The surface covered by the binder was mainly a stretch of β-sheet rich in serine and threonine, bordered by loops and a helical phenylalanine. It belonged to a DUF1433 domain-containing protein from the Bacillus cereus group, and the binder was a 112-residue nanobody. All structures, and every gain or loss of binding, were computed rather than measured.

Target sequence: MTIIIIFFIGWCKNENNKEEEIINKAKEETIQYFKKTEGIDVTITDHEFGPKDFQTISISGYVTNDKTKEFTASVQYANNYHIGSISTTKNLELKN

Starting nanobody sequence: EVQLVESGGGLVQAGGSLRLSCVASGINIKNGLVAWYRQPPGNERDWVATIVEGSTYYADSVKGRFTVSRDNAKNTLYLQMNSLEPEDTATYYCWDFNFNIWGQGTLVTVSS

Predicted complex (target, then binder):
Amino acid sequence: MTIIIIFFIGWCKNENNKEEEIINKAKEETIQYFKKTEGIDVTITDHEFGPKDFQTISISGYVTNDKTKEFTASVQYANNYHIGSISTTKNLELKN
Amino acid sequence: EVQLVESGGGLVQAGGSLRLSCVASGINIKNGLVAWYRQPPGNERDWVATIVEGSTYYADSVKGRFTVSRDNAKNTLYLQMNSLEPEDTATYYCWDFNFNIWGQGTLVTVSS
């Protein structure tokens, strides 16, 4: 009982730390992608984990200084944080 | 203002073909993950096909018969459906994963 309880608590704590690391790295990779690939500075507004089997996190935001230009990018955190897909509002056309 | 609008559904004989279109307005889908789902009468919505990063993926039940494609200049997703079977009868929906937006659907009826 005691060993099982301690192990379970440690597992929960470790999982939360891993999620925070994924969120932060996914946000960073999204910002770097837009800067390097599109030449755009972006501001992140939200994140949402996808279904567990997809191993993706959605990162939402807008072009810095123009909140009408919005995006949501899907980040593959189990695949070196590859940006797998991006949808944008009509007024935000991606070159690549 | 943001919407996905499917069209091209109708009544077709088994063995026939149809092409569905999904036109996106207010959003750009060229870099998105976009998909077709279908809802057979009295059933849940089932995944049909996905296009993302130039790759296409299909449910086993439609492989070799259906082809998903995207025309970025027209901001439009297509589903070419060949060798149609009565079991393909459903309302077909277009879906943008990134913004989680669904179209209104277009009905396909395949008769024997």

Residues were numbered sequentially along each chain, not by an antibody scheme. In the starting model, the binder's CDR1 loop formed backbone-to-backbone hydrogen bonds from Gly26 to target Lys90, from Asn28 to target Thr88, and from Asn31 and Gly32 to target Ile86. Its Lys30 formed a salt bridge with target Glu93. In CDR2, Glu53 hydrogen-bonded to target His82, while Asp96, Asn98 and Phe99 of CDR3 met the sheet around target Ser87. Each mutant was made from, and compared with, the best design at that point, termed the parent sequence.

Carrying N28Y, N31I and N98K, the binder formed a predicted interaction with the target far weaker than that of the parent sequence. Binder Asn28 and Asn31 had hydrogen-bonded to the target's C-terminal segment, and Asn98 to target Thr72, Ser85 and Ser87. The mutant could not be placed reliably on the target. Losing these compact polar side chains probably disrupted the bonding network, although no single replacement could be blamed.

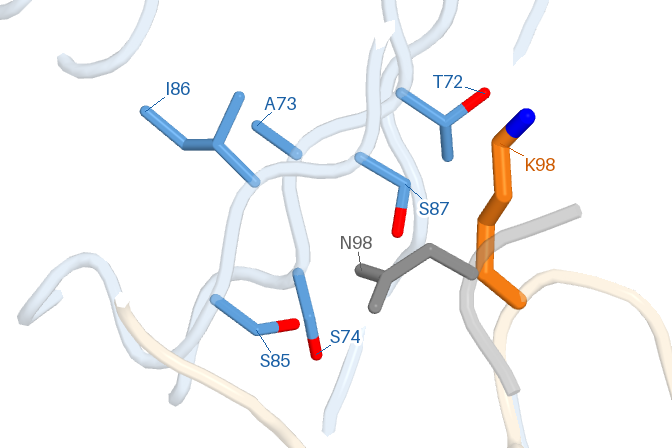
The N98K replacement near target Thr72, Ser85 and Ser87, with the old side chain in gray, the new one in orange and target residues in blue. In every panel, a dashed line is a polar contact in that particular model; the description keeps to bonds found in a majority of the models.

Taken together, D96T, N98A and F99D were judged a large loss for predicted binding. Binder Asp96 and Asn98 had both hydrogen-bonded to target Ser87, and Phe99 had rested against target Phe71, Thr72, Ser87 and Thr88. No dependable binding mode emerged. Alanine cannot form side-chain hydrogen bonds, and aspartate puts a charge in place of a broad nonpolar ring, so either may have contributed.

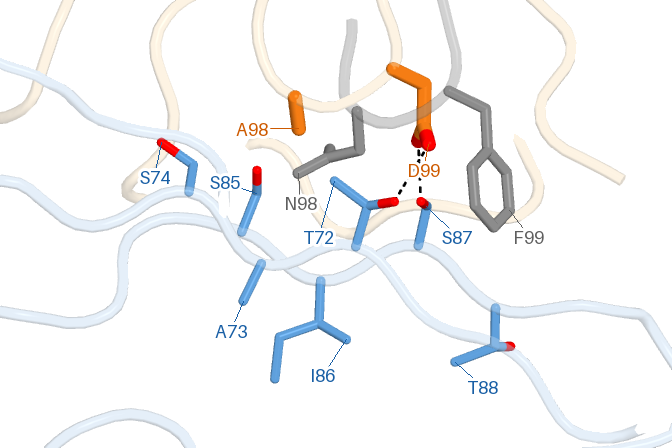
N98A and F99D beside target Thr72, Ser85, Ser87 and Thr88.

Carrying F97Q, the binder was improved in predicted binding relative to the parent sequence, and the replacement was kept. Binder Phe97 had only grazed target Thr56, Ser74 and Ser85, and Gln97 made similarly faint contact with the serines. The contacts did not explain the gain, though an amide may have suited these hydroxyl groups better than a loosely held phenyl ring.

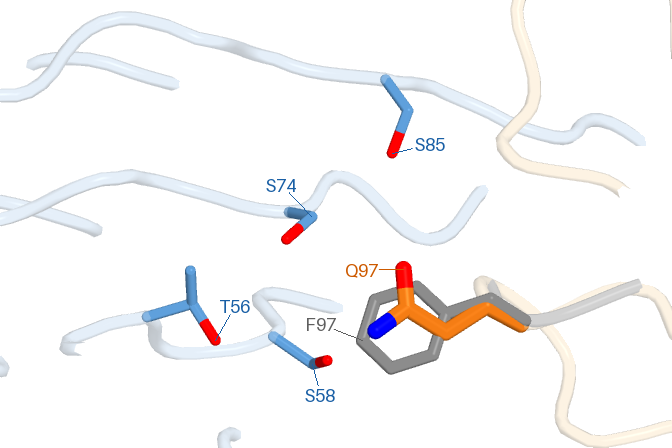
F97Q with target Thr56, Ser58, Ser74 and Ser85.

The net result of G26W, I27Y and F99R was much poorer predicted binding. In the parent sequence, Gly26 had bonded to the backbone of target Lys90, Ile27 had skimmed target Thr88 to Lys90, and Phe99 had lain on the sheet. The mutant's position was too uncertain to assign contacts. Added bulk in CDR1 and a flexible, charged side chain at binder position 99 were both plausible causes.

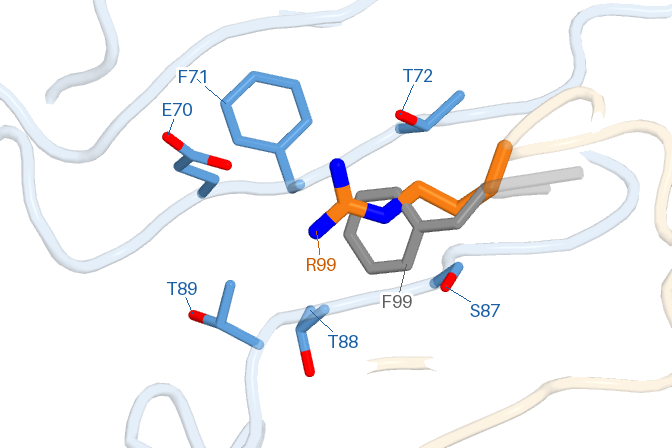
F99R near target Glu70, Phe71, Thr72 and Ser87.

Following L33Y, V34N and Q97Y, the binder was expected to bind the target more tightly, and this mutant became the parent sequence. Whereas binder Leu33 had merely brushed target Ser85, Tyr33 rested against target Phe54. Binder Tyr97 replaced the faint contacts of glutamine with packing against target Pro51, Phe54 and Ser74 and a hydrogen bond to target Thr56. Binder position 34 made no persistent target contact before or after. The tyrosines probably helped by extending the interface to target Phe54, but the effects of the replacements were not separated.

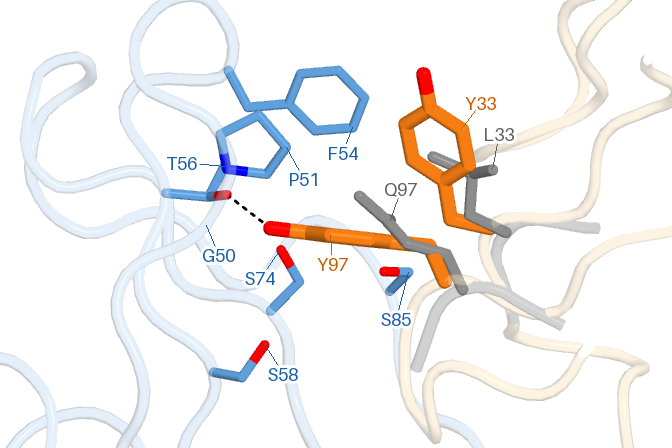
Q97Y and L33Y with target Pro51, Phe54, Thr56 and Ser74.

With Y33I in place, predicted binding fell sharply. The replacement removed the ring that had lain against target Phe54, and the complex was no longer well defined. As a lone change, it showed that binder Tyr33 mattered in this background. Isoleucine is hydrophobic but shorter and branched, so reach or a flat aromatic face was probably needed.

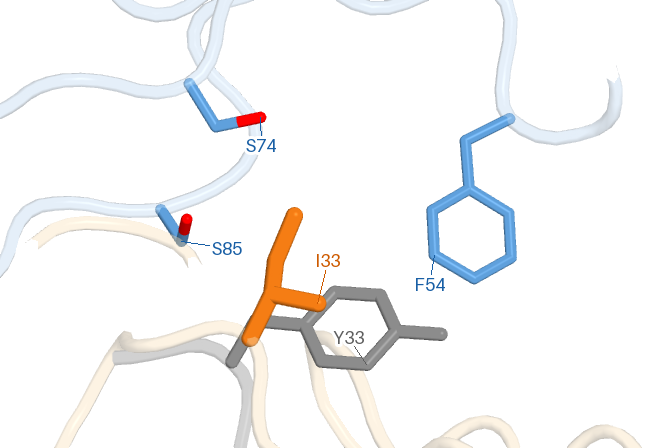
Y33I beside target Phe54, Ser74 and Ser85.

Carrying I27F and N98P, the binder formed a modelled interaction stronger than that of the parent sequence, and both replacements were carried forward. Binder Phe27, like the isoleucine before it, made only glancing contact with target Thr88 to Lys90. Binder Pro98 gave up the asparagine's hydrogen bonds to target Ser85 and Ser87, but kept its packing and extended it to target Ala73 and Ser74. Nearby, binder Tyr97 gained a hydrogen bond to target Ser58, and the backbone of binder Phe99 gained one to target Ser87. Proline restricts backbone rotation and may have held CDR3 in a shape that fitted the sheet, although a contribution from Phe27 could not be excluded.

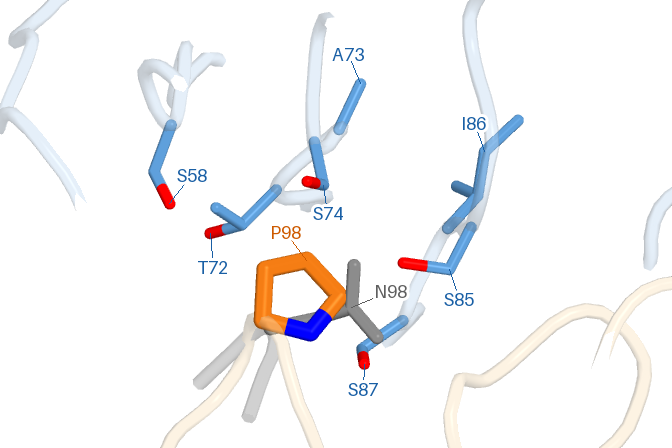
N98P with target Thr72 to Ser74 and Ser85 to Ser87.

The pairing of N31Y and E53Q amounted to a large loss for computed binding. Binder Tyr31 kept the contacts with target Ile86 and exchanged a hydrogen bond to target Asn96 for contacts with Thr88, Glu93 and Leu94. Binder Gln53 bonded to the backbone of target Gly84 but lacked the glutamate's hold on target His82. Backbone bonding between binder Gly26 and target Lys90 disappeared, as did the bond from binder Lys30 to target Leu94. In return, Lys30 regained its original salt bridge with target Glu93, and the binder's Tyr97 backbone bonded to target Ser85. The new contacts apparently failed to offset a shifted CDR1, the release of target His82, or both.

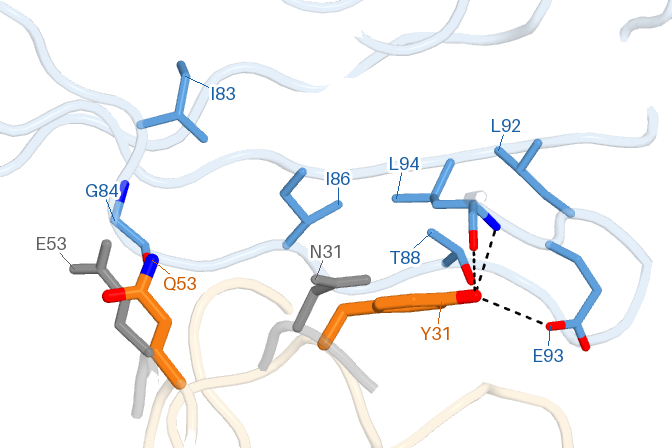
N31Y and E53Q near target Gly84, Ile86, Glu93 and Leu94.

Relative to the parent sequence, the binder carrying P98L was severely impaired in predicted binding. Binder Pro98 had sat across the target segments Thr72 to Ser74 and Ser85 to Ser87, whereas the mutant had no trustworthy placement. Leucine is also nonpolar, which suggested that proline's value lay in its compactness or rigidity.

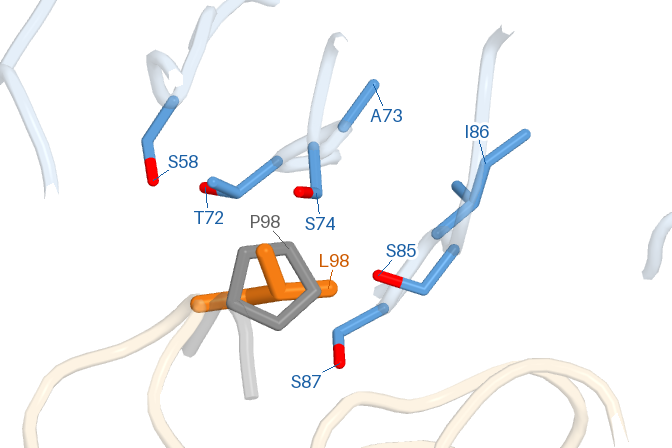
P98L beside target Thr72, Ala73, Ser74 and Ser85.

For F99Q, the verdict was far poorer predicted binding. Binder Phe99 had covered target Phe71, Thr72, Ser87 and Thr88, and without it the binding mode was unresolved. Glutamine could in principle have kept the backbone hydrogen bond to target Ser87, so the missing ring was the likelier cause.

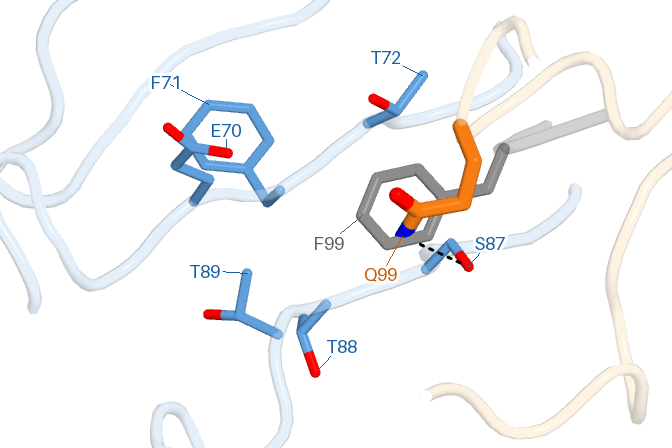
F99Q with target Phe71, Thr72, Ser87 and Thr88.

Following F27I, Y97F and F99N, the binder was predicted to hold the target much less tightly. Binder position 27 had been marginal to the interface, but Y97F removed the hydroxyl available to target Thr56 and Ser58, and F99N removed the ring beside target Phe71. No reliable complex was obtained. Because an amide at binder position 99 had already been damaging alone, the cost of losing the hydroxyl remained unknown.

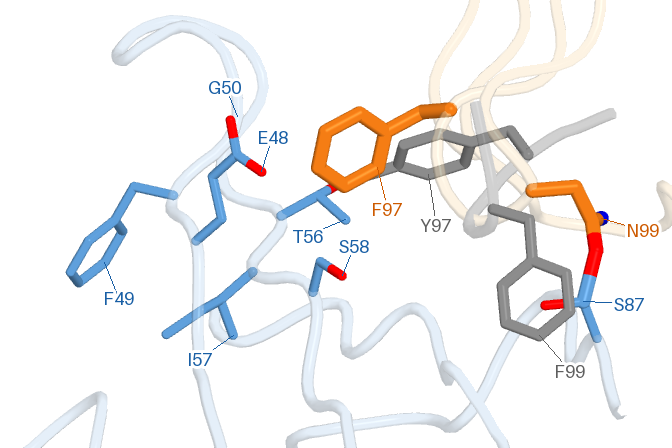
Y97F and F99N near target Thr56, Ser58 and Ser87.

With F27I, Y57N and P98D in place, modelled binding fell. Binder position 27 still touched the target only lightly, and position 57 had no lasting contact in either form. Binder Asp98 hydrogen-bonded to target Ser74, Ser85 and Ser87 but lost proline's packing against Ala73 and Ser74. The bonds from binder Tyr97 to target Ser58 and from binder Phe99 to target Ser87 also vanished, although binder Asn28 and Lys30 gained polar contacts with target Lys90 and Glu93, respectively. Like asparagine, aspartate seemed to fit among the serines without supporting its CDR3 neighbours as proline did.

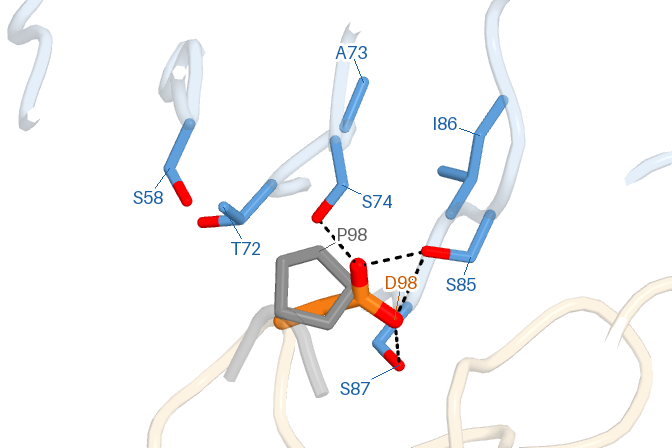
P98D with target Ala73, Ser74, Ser85 and Ser87.

Carrying F27W and Y97R, the binder formed a computed interaction much weaker than that of the parent sequence. Binder Tyr97 had combined packing against target Pro51 and Phe54 with hydrogen bonds to the sheet, and the mutant could not be positioned with confidence. Arginine's flexible, charged chain may have been a poor substitute, or tryptophan may have crowded CDR1.

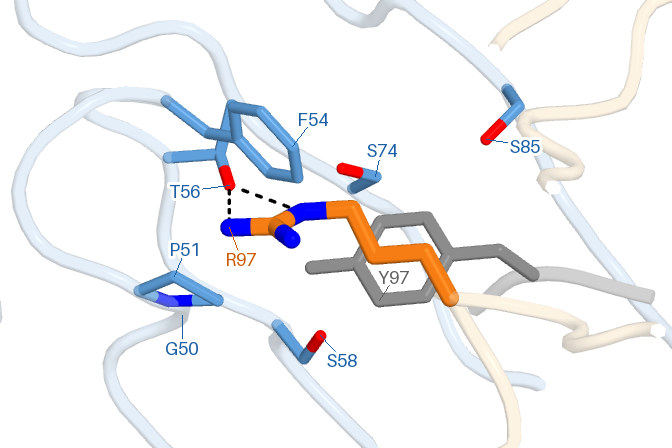
Y97R beside target Pro51, Phe54, Thr56 and Ser58.

On its own, Y97T represented a large loss for predicted binding. The mutant had no well-defined orientation on the target. Threonine retained a hydroxyl but was probably too short to reach target Thr56 and Ser58, and it offered no ring to target Pro51 and Phe54.

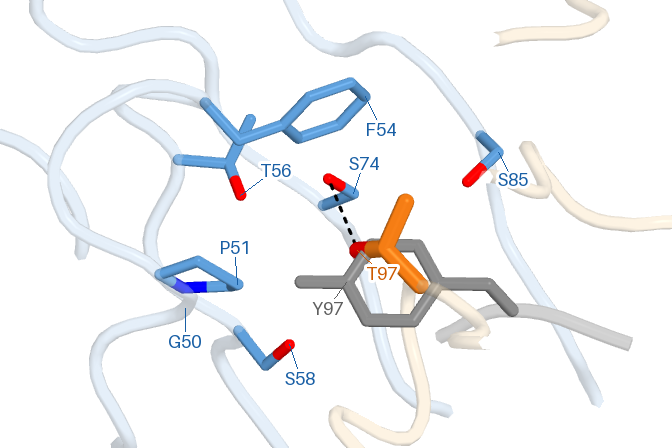
Y97T near target Pro51, Phe54, Thr56 and Ser58.

Carrying F27G, N31G and Y97H, the binder was greatly impaired in modelled binding compared with the parent sequence. Binder Asn31 had rested against target Ile86, and Tyr97 had spanned target Phe54 and Ser58, but the mutant's contacts could not be established. The glycines may have loosened CDR1, while histidine, though aromatic, has less reach than tyrosine.

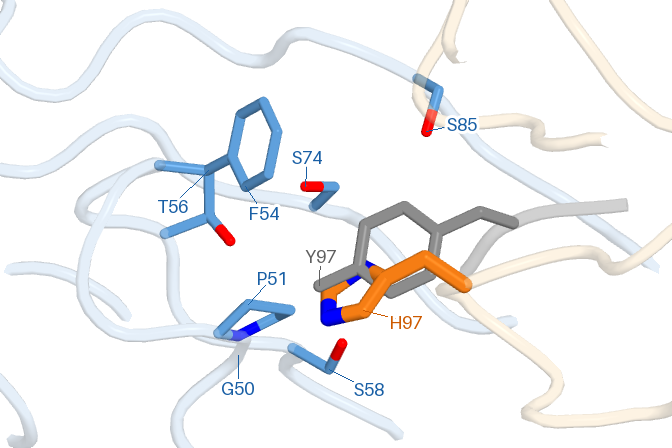
Y97H with target Phe54, Thr56, Ser58 and Ser74.

The overall effect of G26W, N28H and D96Q was far poorer computed binding. Binder Trp26 kept the backbone bond to target Lys90, and Gln96 still bonded to target Ser87. Binder His28 kept its backbone pairing with target Thr88, but traded the asparagine's other bonds to target Thr88, Thr89 and Leu92 for contacts with Lys90 and Glu93. Binder Lys30, Asn31 and Gly32 lost hydrogen bonds to target Leu94, Asn96 and Ile86, respectively. This disturbance of CDR1 probably outweighed new contacts from binder Lys30, Tyr97 and Asn100 to target Glu93, Gly50 and Glu48.

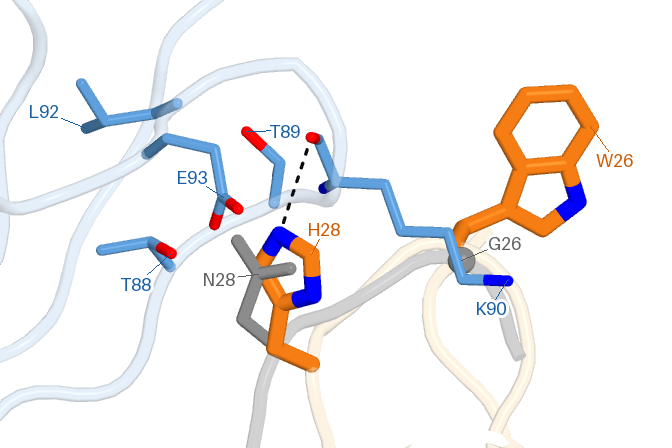
N28H and G26W beside target Thr88, Lys90, Leu92 and Glu93.

Following F99M, the binder was expected to bind far less tightly. No convincing arrangement replaced the one in which binder Phe99 had lain against target Phe71 and Thr72. Methionine is nonpolar and of comparable size, so the site appeared to favor a rigid, flat ring over hydrophobicity alone.

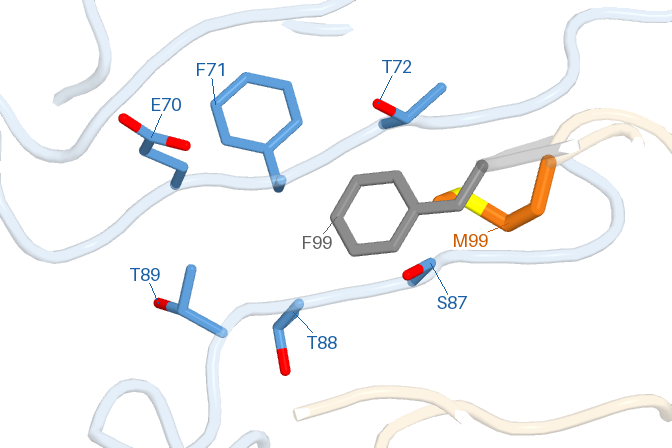
F99M near target Phe71, Thr72, Ser87 and Thr88.

The best design overall carried I27F, L33Y, V34N, F97Y and N98P relative to the starting nanobody. Its predicted binding was far better than at the start, and its interface was modelled with confidence.

Final nanobody sequence: EVQLVESGGGLVQAGGSLRLSCVASGFNIKNGYNAWYRQPPGNERDWVATIVEGSTYYADSVKGRFTVSRDNAKNTLYLQMNSLEPEDTATYYCWDYPFNIWGQGTLVTVSS

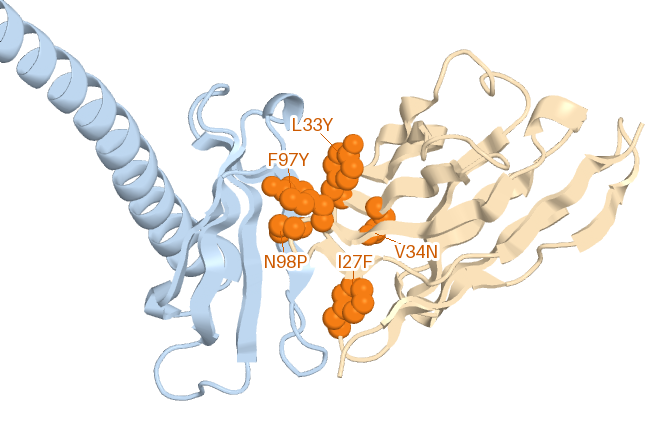
The whole final complex, with the target in pale blue, the binder in pale orange and the side chains that differ from the start as orange spheres.

The predictions favored a binder that laid rings across this target's hydroxyl-rich sheet. In CDR3, that meant tyrosine at position 97 to meet target Pro51 and Phe54 while bonding to Thr56 and Ser58, a compact proline at 98 across the strands, and phenylalanine at 99 against target Phe71 and Thr72. Binder Tyr33, accompanied by Trp95, covered target Phe54. The favored design also preserved CDR1 backbone pairing with target Ile86, Thr88 and Lys90 through binder Gly26, Asn28, Asn31 and Gly32, along with the bonds from binder Glu53 to target His82 and from binder Asp96 to target Ser87, although none of these binder residues was tested alone.

The predictions disfavored giving up the aromatic rings at binder positions 33 and 99, shortening binder Tyr97, or placing a larger side chain such as leucine at position 98. They also argued against bulky CDR1 replacements that added contacts at the expense of existing backbone hydrogen bonds.